# A nanobody against the helical face of a NIPSNAP protein

The chemical problem at this site is that oily and charged side chains lie close together. Leucines, a methionine and aromatic rings share the surface with lysines, arginines and glutamates, so a binder must cover the hydrocarbon without stranding the charges. The target is a NIPSNAP protein from Paraburkholderia, possibly a single domain of it, and the binder is a nanobody. Every structure and binding outcome here is computed, with no affinity measurement behind it.

Target sequence: MFYELRTYICTPGRLHAVAERFEHPVLGIFHELGIQTIGFWTTEADSKSELIYLLKWNSEAERAEKMGAFLKDPRWLEAKLSSERDGPIVESFSAKTLTPTTFSALR

Starting nanobody: QVQLVESGGGLVQSGDSLRLSCTASGRLSGDILVGWYRQAPGKRRELVADIVSEDITVYADSVKGRFTISRDNTKDTVYLQMNSLKPEDTAVYYCNAEYGPSYGHYWGKGTQVTVSS

Predicted starting complex, target first:
């Protein structure tokens, strides 16, 4: 069991487009696949917009299977095409695998 | 870290064909979303085609029926076959790869396609 913190660095001015794509259809697809979402956050500072979210995984095998299924979902592929009609809305993203400490309330 | 290198661009006549290649410096293994984008002068970059596997592809309406995206994992390469080219297809073509968790988003430097009437 581990957590994954994912950070999307948004194209300037496109944070709302990224958030909208997560709200529809991505969260619905995550729910159908059984992907455990802990939370979603945004931050805007120094002309930098980020969408950050935390996932919980029971195993690496679960992550690989479910993220693979997500990438193949026709609803995701159509949403990507539609949202990026005027160019990409995400400049880059990164991910960190996190292990809770013994004192963390979130375990 | 992955580097993507596009090739195959050039100057062609309306109605001609070109085949673009996007070669990755690292392995294109697993479920990886690879796409072609294009940017014409004075316009925003637009998504042209995406591929996850040979059977899972998406195309912009403007290129459906004319362009075909494909991949050869033995060469870590994604292709864009562009048939029946029009002057409106003139652009810099970029490839982009989205790897699974921990690998991120990667862009190539682009290859110029110019279609004269």
């Amino acid at each position: 069991m581990f957590y994954e913190l994912r950070t999307y660095i948004c194209t300037p001015g496109r944070l709302h487009a990224v958030a909208e794509r997560f709200e529809h259809p991505v969260l619905g697809i995550f729910h159908e696949l059984g992907i455990q979402t802990i939370g979603f956050w945004t931050t805007e500072a120094d002309s930098k917009s980020e969408l950050i979210y935390l996932l919980k995984w029971n195993s690496e095998a679960e992550r690989a299977e479910k993220m693979g299924a997500f990438l193949k979902d026709p609803r995701w592929l159509e949403a990507k095409l539609s949202s990026e009609r005027d160019g990409p809305i995400v400049e880059s993203f990164s991910a960190k695998t996190l292990t809770p400490t013994t004192f963390s309330a979130l375990r | 870290q992955v580097q993507l290198v596009e090739s195959g661009g050039g100057l062609v006549q309306s109605g001609d064909s070109l085949r673009l290649s996007c070669t990755a410096s690292g392995r294109l293994s697993g479920d990886i979303l690879v796409g072609w984008y294009r940017q014409a002068p004075g316009k925003r970059r637009e998504l042209v085609a995406d591929i996850v596997s040979e059977d899972i592809t998406v195309y912009a309406d403007s290129v459906k029926g004319r362009f075909t995206i494909s991949r050869d994992n033995t060469k870590d390469t994604v292709y864009l076959q562009m048939n029946s080219l029009k002057p409106e297809d003139t652009a810099v073509y970029y490839c982009n790869a989205e790897y699974g968790p921990s690998y991120g988003h990667y862009w190539g430097k682009g290859t110029q396609v110019t279609v004269s009437s």

Numbering runs sequentially along each chain and follows no antibody scheme. Replacements are always in the binder, and each variant is compared with the incumbent, the best design up to that point.

In the starting model, the binder's CDR1 and CDR2 loops lie against the target's helical stretch from G68 to L81, while CDR3 reaches the target's M67, V90 and F93. The framework contributes too: binder Y37 hydrogen-bonds to target K80 and E84, and binder R45 and W107 rest against target P88.

## The three loops and the helical face

Applied to the starting design, E98Q with Y99P is predicted to be binding-neutral. In CDR3, the binder's E98 grazes target F93, and Q98 grazes target K80 instead. Neither tyrosine nor proline at 99 holds a steady contact, so little seems to be at stake. The starting design remains the incumbent.

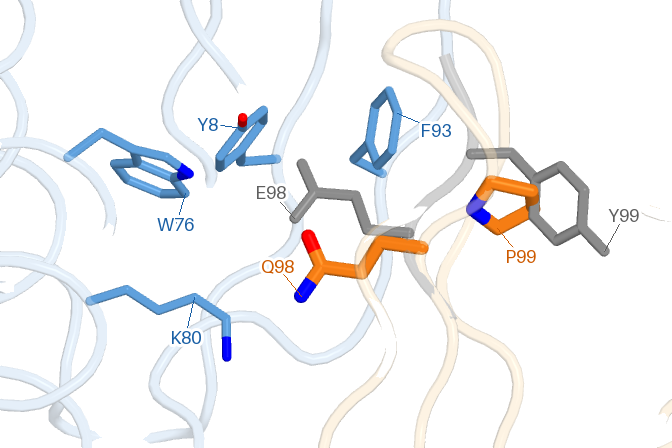
E98Q and Y99P near target Y8, W76, K80 and F93, with old side chains in gray, new ones in orange and target residues in blue. The close-ups each come from a single predicted structure, whose polar contacts are dashed; only those that persist from model to model count as bonds in the text.

V58F with S102E appears to impair predicted binding. The binder's V58, in CDR2, sits against target L77 and L81, whereas S102 only brushes target R63 and A95. The variant cannot be placed reliably on the target. A phenyl ring may be too bulky beside the leucines, but the new glutamate could also be responsible.

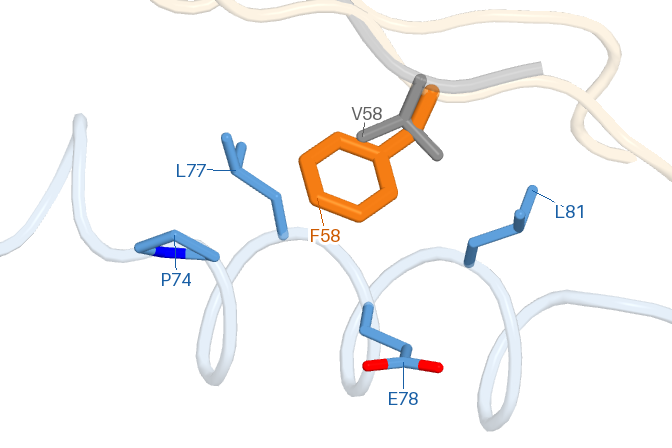
V58F beside target P74, L77, E78 and L81.

Once L33D, D50I and E98Y are introduced, the design is expected to be a much weaker binder. The incumbent's L33 lies against target L77 and K80, and its D50 forms a salt bridge with that lysine. The variant has no dependable modelled position. Putting a charge into an oily contact while removing the lysine's partner is plausibly costly, and the effect of Y98 cannot be separated out.

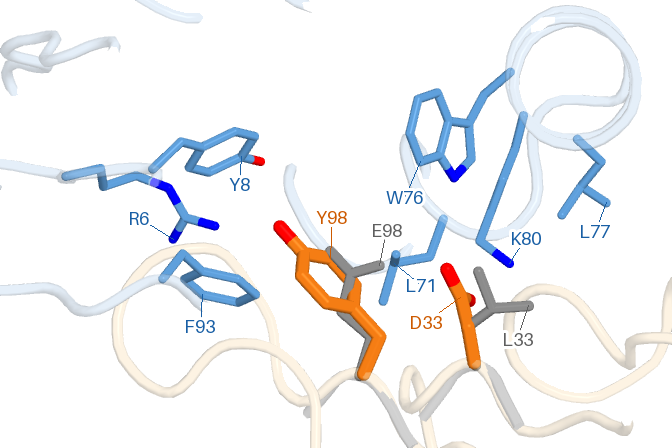
E98Y and L33D, laid onto the earlier design's pose, near target L71, W76, L77, K80 and F93.

Applied alone to the incumbent, D31A disfavors predicted binding. The binder's D31, in CDR1, touches target G68 and forms a salt bridge with target K72. With alanine, the complex takes no trustworthy arrangement. A methyl group offers neither charge nor hydrogen bonding, which suggests that this position benefits from a polar side chain.

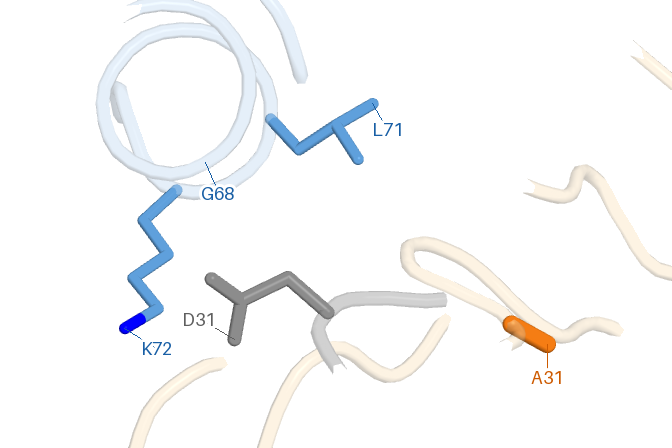
D31A, laid onto the earlier design's pose, near target G68, L71 and K72.

G100V with P101T appears to improve predicted binding. The binder's G100 has no steady contact, but V100 settles against target M67 and L71, and its backbone hydrogen-bonds to target R63. Binder P101 touches target M67, while T101 only skims target R63 and A64. Binder Y103 also gains a hydrogen bond to that arginine. Covering exposed hydrocarbon with valine is a likely benefit, though the replacements arrive together. This variant becomes the incumbent.

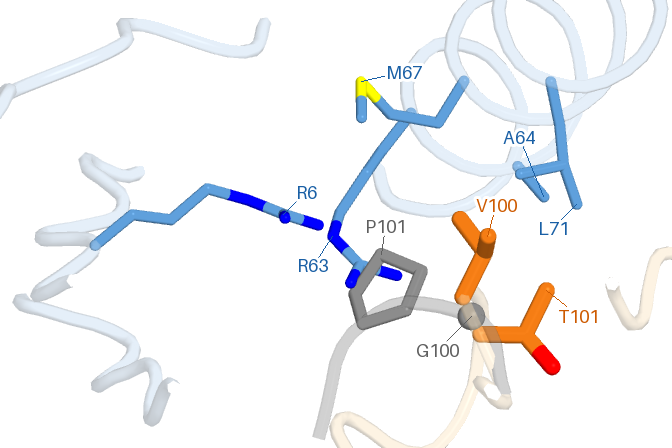
P101T and G100V near target R6, R63, A64, M67 and L71, with the old binder laid onto the new pose.

With D31N, I56T and Y99F introduced, the design becomes a tighter binder in the model. The binder's N31 gives up the salt bridge to target K72 and hydrogen-bonds to the backbone of target A64, so a charge at 31 appears dispensable. Binder T56 touches target K72 as isoleucine does, and F99, like tyrosine, has no steady partner. Binder Y103 also gains contact with target F93. No single replacement can take the credit, and all three pass into the new incumbent.

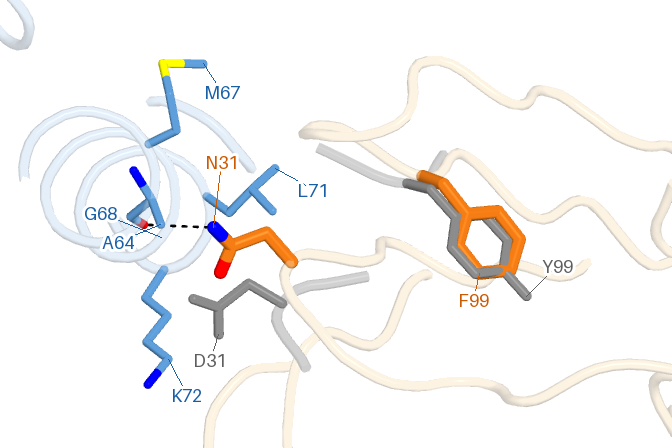
D31N and Y99F near target A64, M67, G68, L71 and K72.

## CDR2 and the flanking loops

Applied to this incumbent, V52L with G104A strongly disfavors predicted binding. The binder's V52 fits against target L71 and K72, while G104 just reaches target F93. No reliable complex emerges for the variant. Both replacements add bulk, so crowding in CDR2 or lost backbone freedom in CDR3 could be the cause.

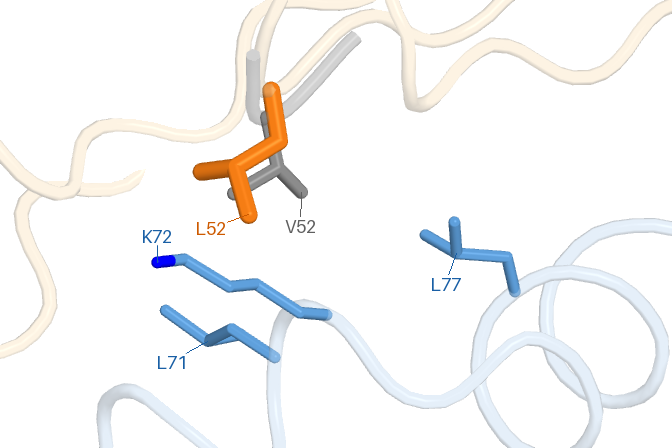
V52L beside target L71, K72 and L77.

V58A appears to impair binding in the model. The binder's A58 still reaches target L77 and L81, but with less hydrocarbon than valine. The salt bridge from binder D50 to target K80 also disappears. Valine may act as a spacer that both covers the leucines and keeps neighbouring contacts aligned.

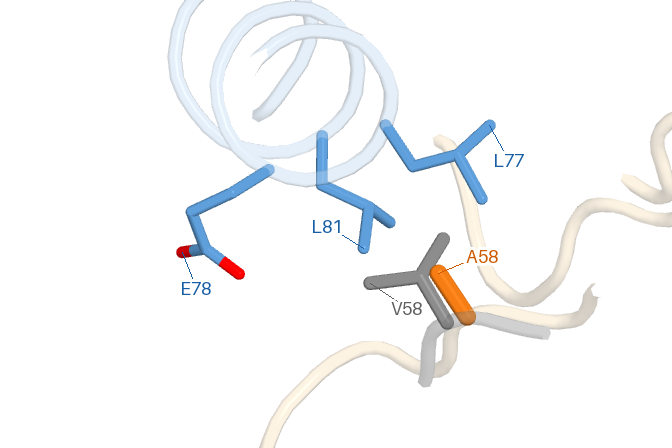
V58A beside target L77, E78 and L81.

Once N31L, Y103F and G104D are introduced, the predicted binder is far weaker. Leucine at 31 cannot make the side-chain hydrogen bond to target A64 and finds no steady contact. Binder F103 still lies against target E4, F93 and A95, but lacks the hydroxyl that links tyrosine to target E4 and R63. Binder D104 loses glycine's light touch on target F93. The loss cannot be apportioned among these changes.

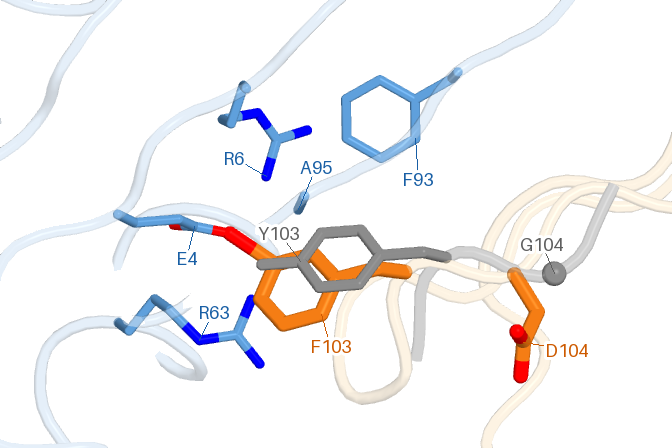
Y103F and G104D near target E4, R6, R63, F93 and A95.

Applied to the incumbent, V52I with E98D is predicted to disfavor binding heavily. The binder's I52 keeps valine's contacts with target L71 and K72. The shorter D98 only grazes target F93, on which E98 rests, and binder Y103 loses its hydrogen bonds. These changes do not clearly explain so large a drop, although both variants that enlarge V52 fare badly.

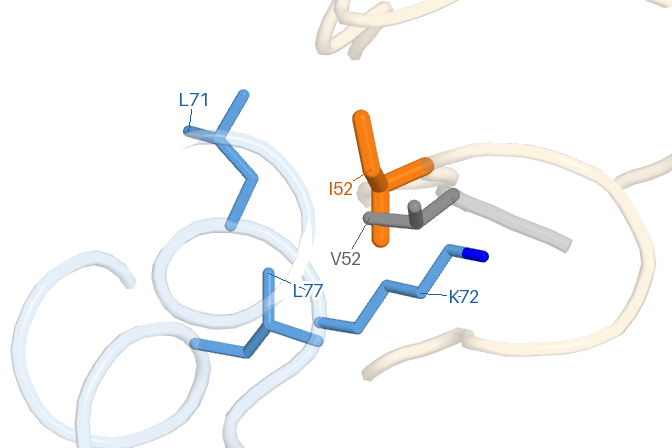
V52I beside target L71, K72 and L77.

The combination of N31R, Y59S and T101D appears to impair predicted binding. The binder's R31 keeps the hydrogen bond to target A64, and position 59 is marginal to target L81 either way. Binder T101, which in this incumbent touches target R63 and hydrogen-bonds to it through the backbone, becomes an aspartate close to target E60. Repulsion between those acids is a plausible contributor.

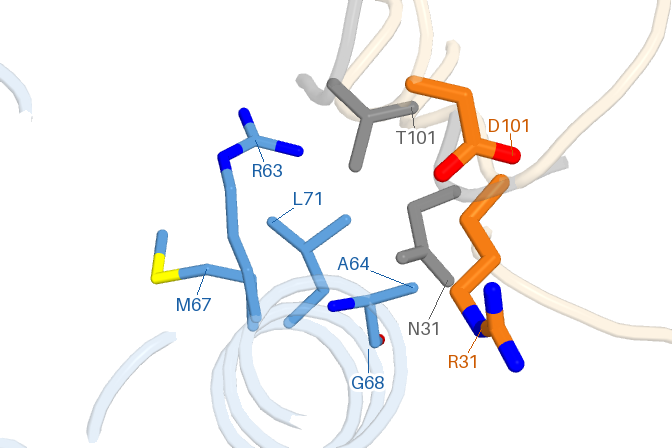
N31R and T101D near target R63, A64, M67, G68 and L71.

With D50W and E98Y in place, the design is computed to be a much weaker binder. The binder's W50 touches target K80 but cannot balance its charge. Binder Y98 adds a hydrogen bond to target R6 and contact with target L71, while staying against F93. Those additions suggest that the cost lies at 50, through bulk or the lost salt bridge, though neither replacement is tested alone.

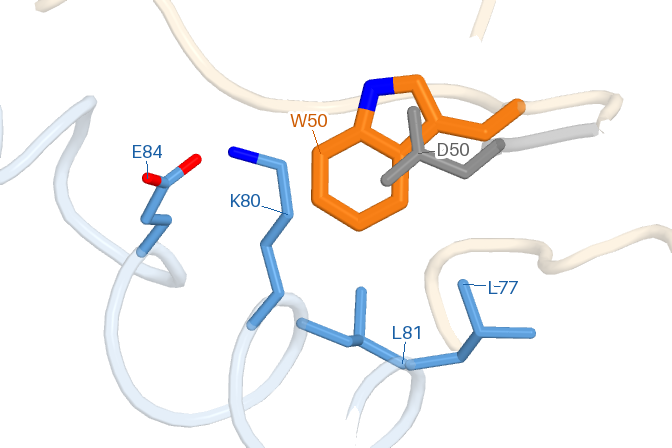
D50W beside target L77, K80, L81 and E84.

## CDR3, the strand edge and the helix beside it

Applied to the incumbent, H105M favors predicted binding. The binder's H105 touches only target F93, whereas M105 stretches along target V90, S92 and F93. A flexible, nonpolar chain probably follows this surface better than a polar ring. Binder Y103 loses its hydrogen bonds to target E4 and R63, so these appear not to be essential. The variant becomes the incumbent.

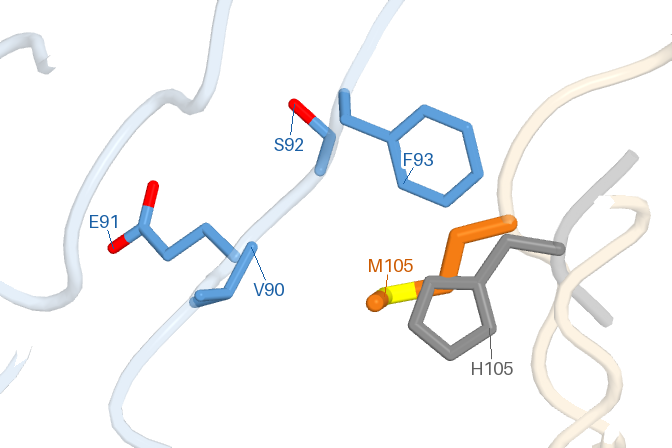
H105M beside target V90, E91, S92 and F93.

S53I, Y59H and F99Q together appear to impair modelled binding. All three sit at the margins: binder 53 loses a faint touch on target K72, while 59 and 99 still brush target L81 and F93, respectively. Binder E54 gains a salt bridge to target K72, but binder M105 leaves target V90. The contacts offer no clear explanation.

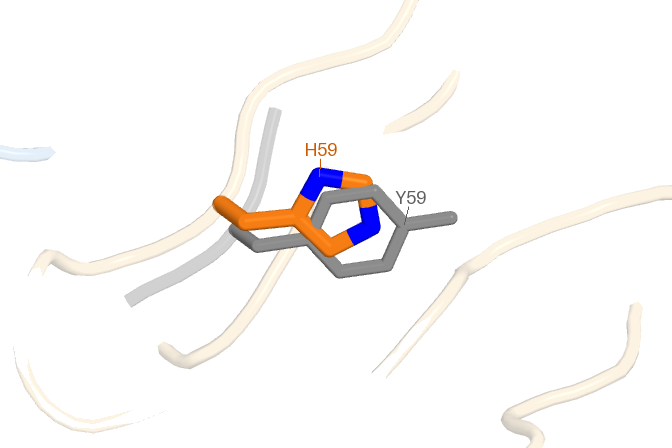
Y59H, with no target residue close enough to be drawn.

Once N31Q and G104A are introduced, the design is predicted to be a weaker binder. The binder's Q31 keeps the hydrogen bond to target A64 but touches target G68, where N31 touches L71. Binder A104 grazes target F93 as glycine does. Binder Y103 regains its hydrogen bonds, yet V100 loses the backbone bond it now makes to target R6, and T101 leaves target M67. Either replacement might be displacing CDR3.

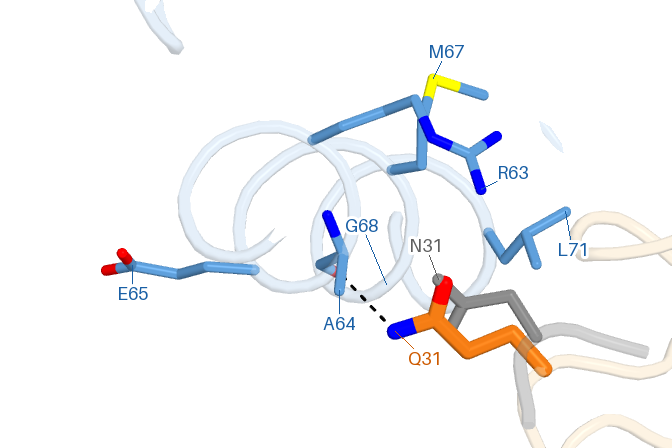
N31Q near target R63, A64, M67, G68 and L71.

Applied by itself, V100E disfavors computed binding. The binder's E100 forms a salt bridge with target R6 and still touches target L71. However, binder T101 loses target M67, and binder M105 loses target F93. The ion pair apparently does not repay the disturbed packing and the cost of stripping water from a carboxylate.

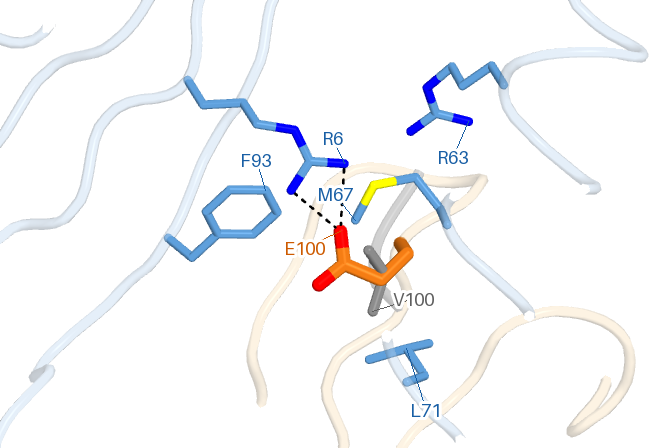
V100E among target R6, R63, M67, L71 and F93.

N31R with V100Y appears to impair predicted binding. The binder's R31 lies against target G68 and L71 without the hydrogen bond to A64. Binder Y100 covers target M67 and L71 but lacks valine's backbone bond to target R6, and binder T101 again leaves M67. This fits a preference for compact residues at both positions, without isolating either.

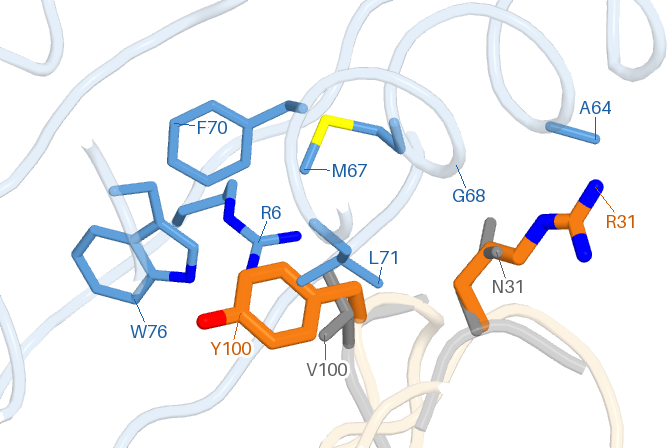
V100Y and N31R near target R6, A64, M67, G68, L71 and W76.

Once E98W and S102G are introduced, the design becomes a tighter binder by prediction. The binder's E98 touches only target F93, while W98 spans target L71, W76 and F93. Binder L33 also gains contact with target L71 and W76. Position 102 has no steady contact before or after. The indole probably joins the helical and strand contacts into one nonpolar patch, although glycine may help the loop adjust. Both replacements enter the incumbent.

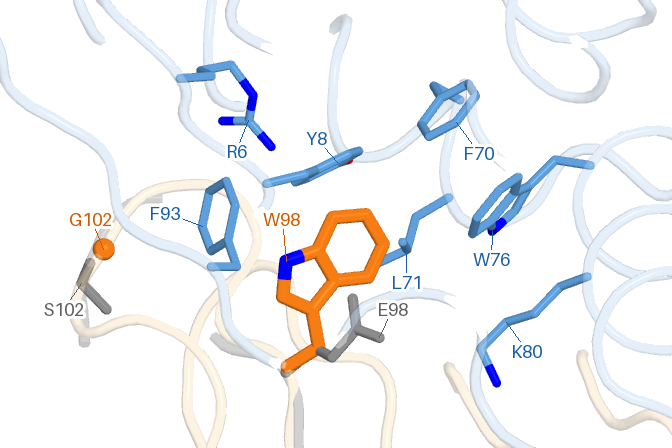
E98W and S102G near target Y8, F70, L71, W76, K80 and F93.

Applied to this incumbent, T101P is predicted to disfavor binding. The binder's T101 rests against target R63 and M67, and the restored proline keeps only R63. Its rigid ring may suit the remodelled loop less well, so threonine stays.

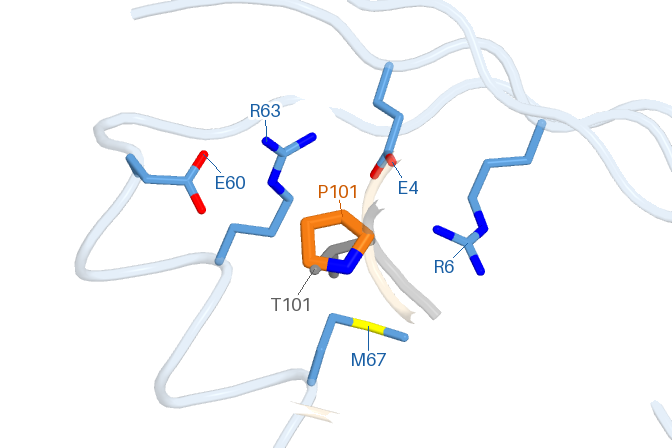
T101P near target E4, R6, E60, R63 and M67.

## The whole interface

The best design carries D31N, I56T, E98W, Y99F, G100V, P101T, S102G and H105M. Its interface is modelled with confidence, and it is predicted to bind far better than the starting nanobody.

Final nanobody: QVQLVESGGGLVQSGDSLRLSCTASGRLSGNILVGWYRQAPGKRRELVADIVSEDTTVYADSVKGRFTISRDNTKDTVYLQMNSLKPEDTAVYYCNAWFVTGYGMYWGKGTQVTVSS

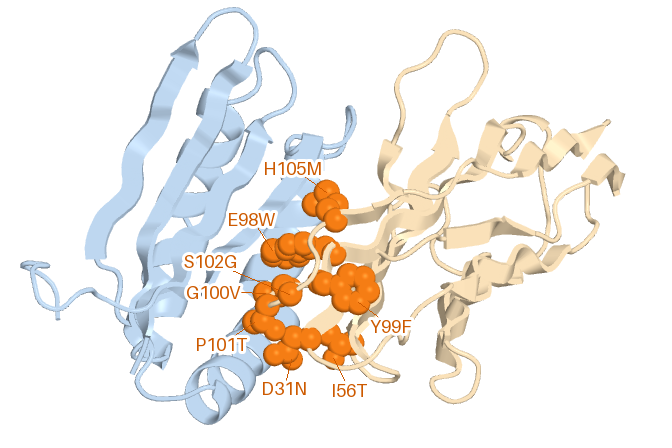
The final complex, with the target in pale blue, the binder in pale orange and side chains that differ from the start as orange spheres.

The predictions favor nonpolar coverage of the target's M67, L71, W76, V90 and F93. The binder provides it with a large aromatic at 98, a compact valine at 100 and a flexible methionine at 105, supported by L33 and by threonine at 101. Valines at binder 52 and 58 suit the target's helical face from L71 to L81.

On the polar side, the predictions favor a short hydrogen-bonding residue at binder 31, near the target's A64 backbone, and aspartate at binder 50, opposite target K80. The framework's Y37, R45 and W107 continue to hold the target from K80 to P88, though they are never varied.

Alanine at binder 31 or 58, glutamate at 100 and proline at 101 are each disfavored on their own. Larger residues at 52 or 58, acids at 33 or 101, and replacements of D50 or G104 appear only in unfavorable combinations, so they are best avoided, with less certainty. At this site, the models favor well-fitted packing more consistently than added salt bridges or hydrogen bonds.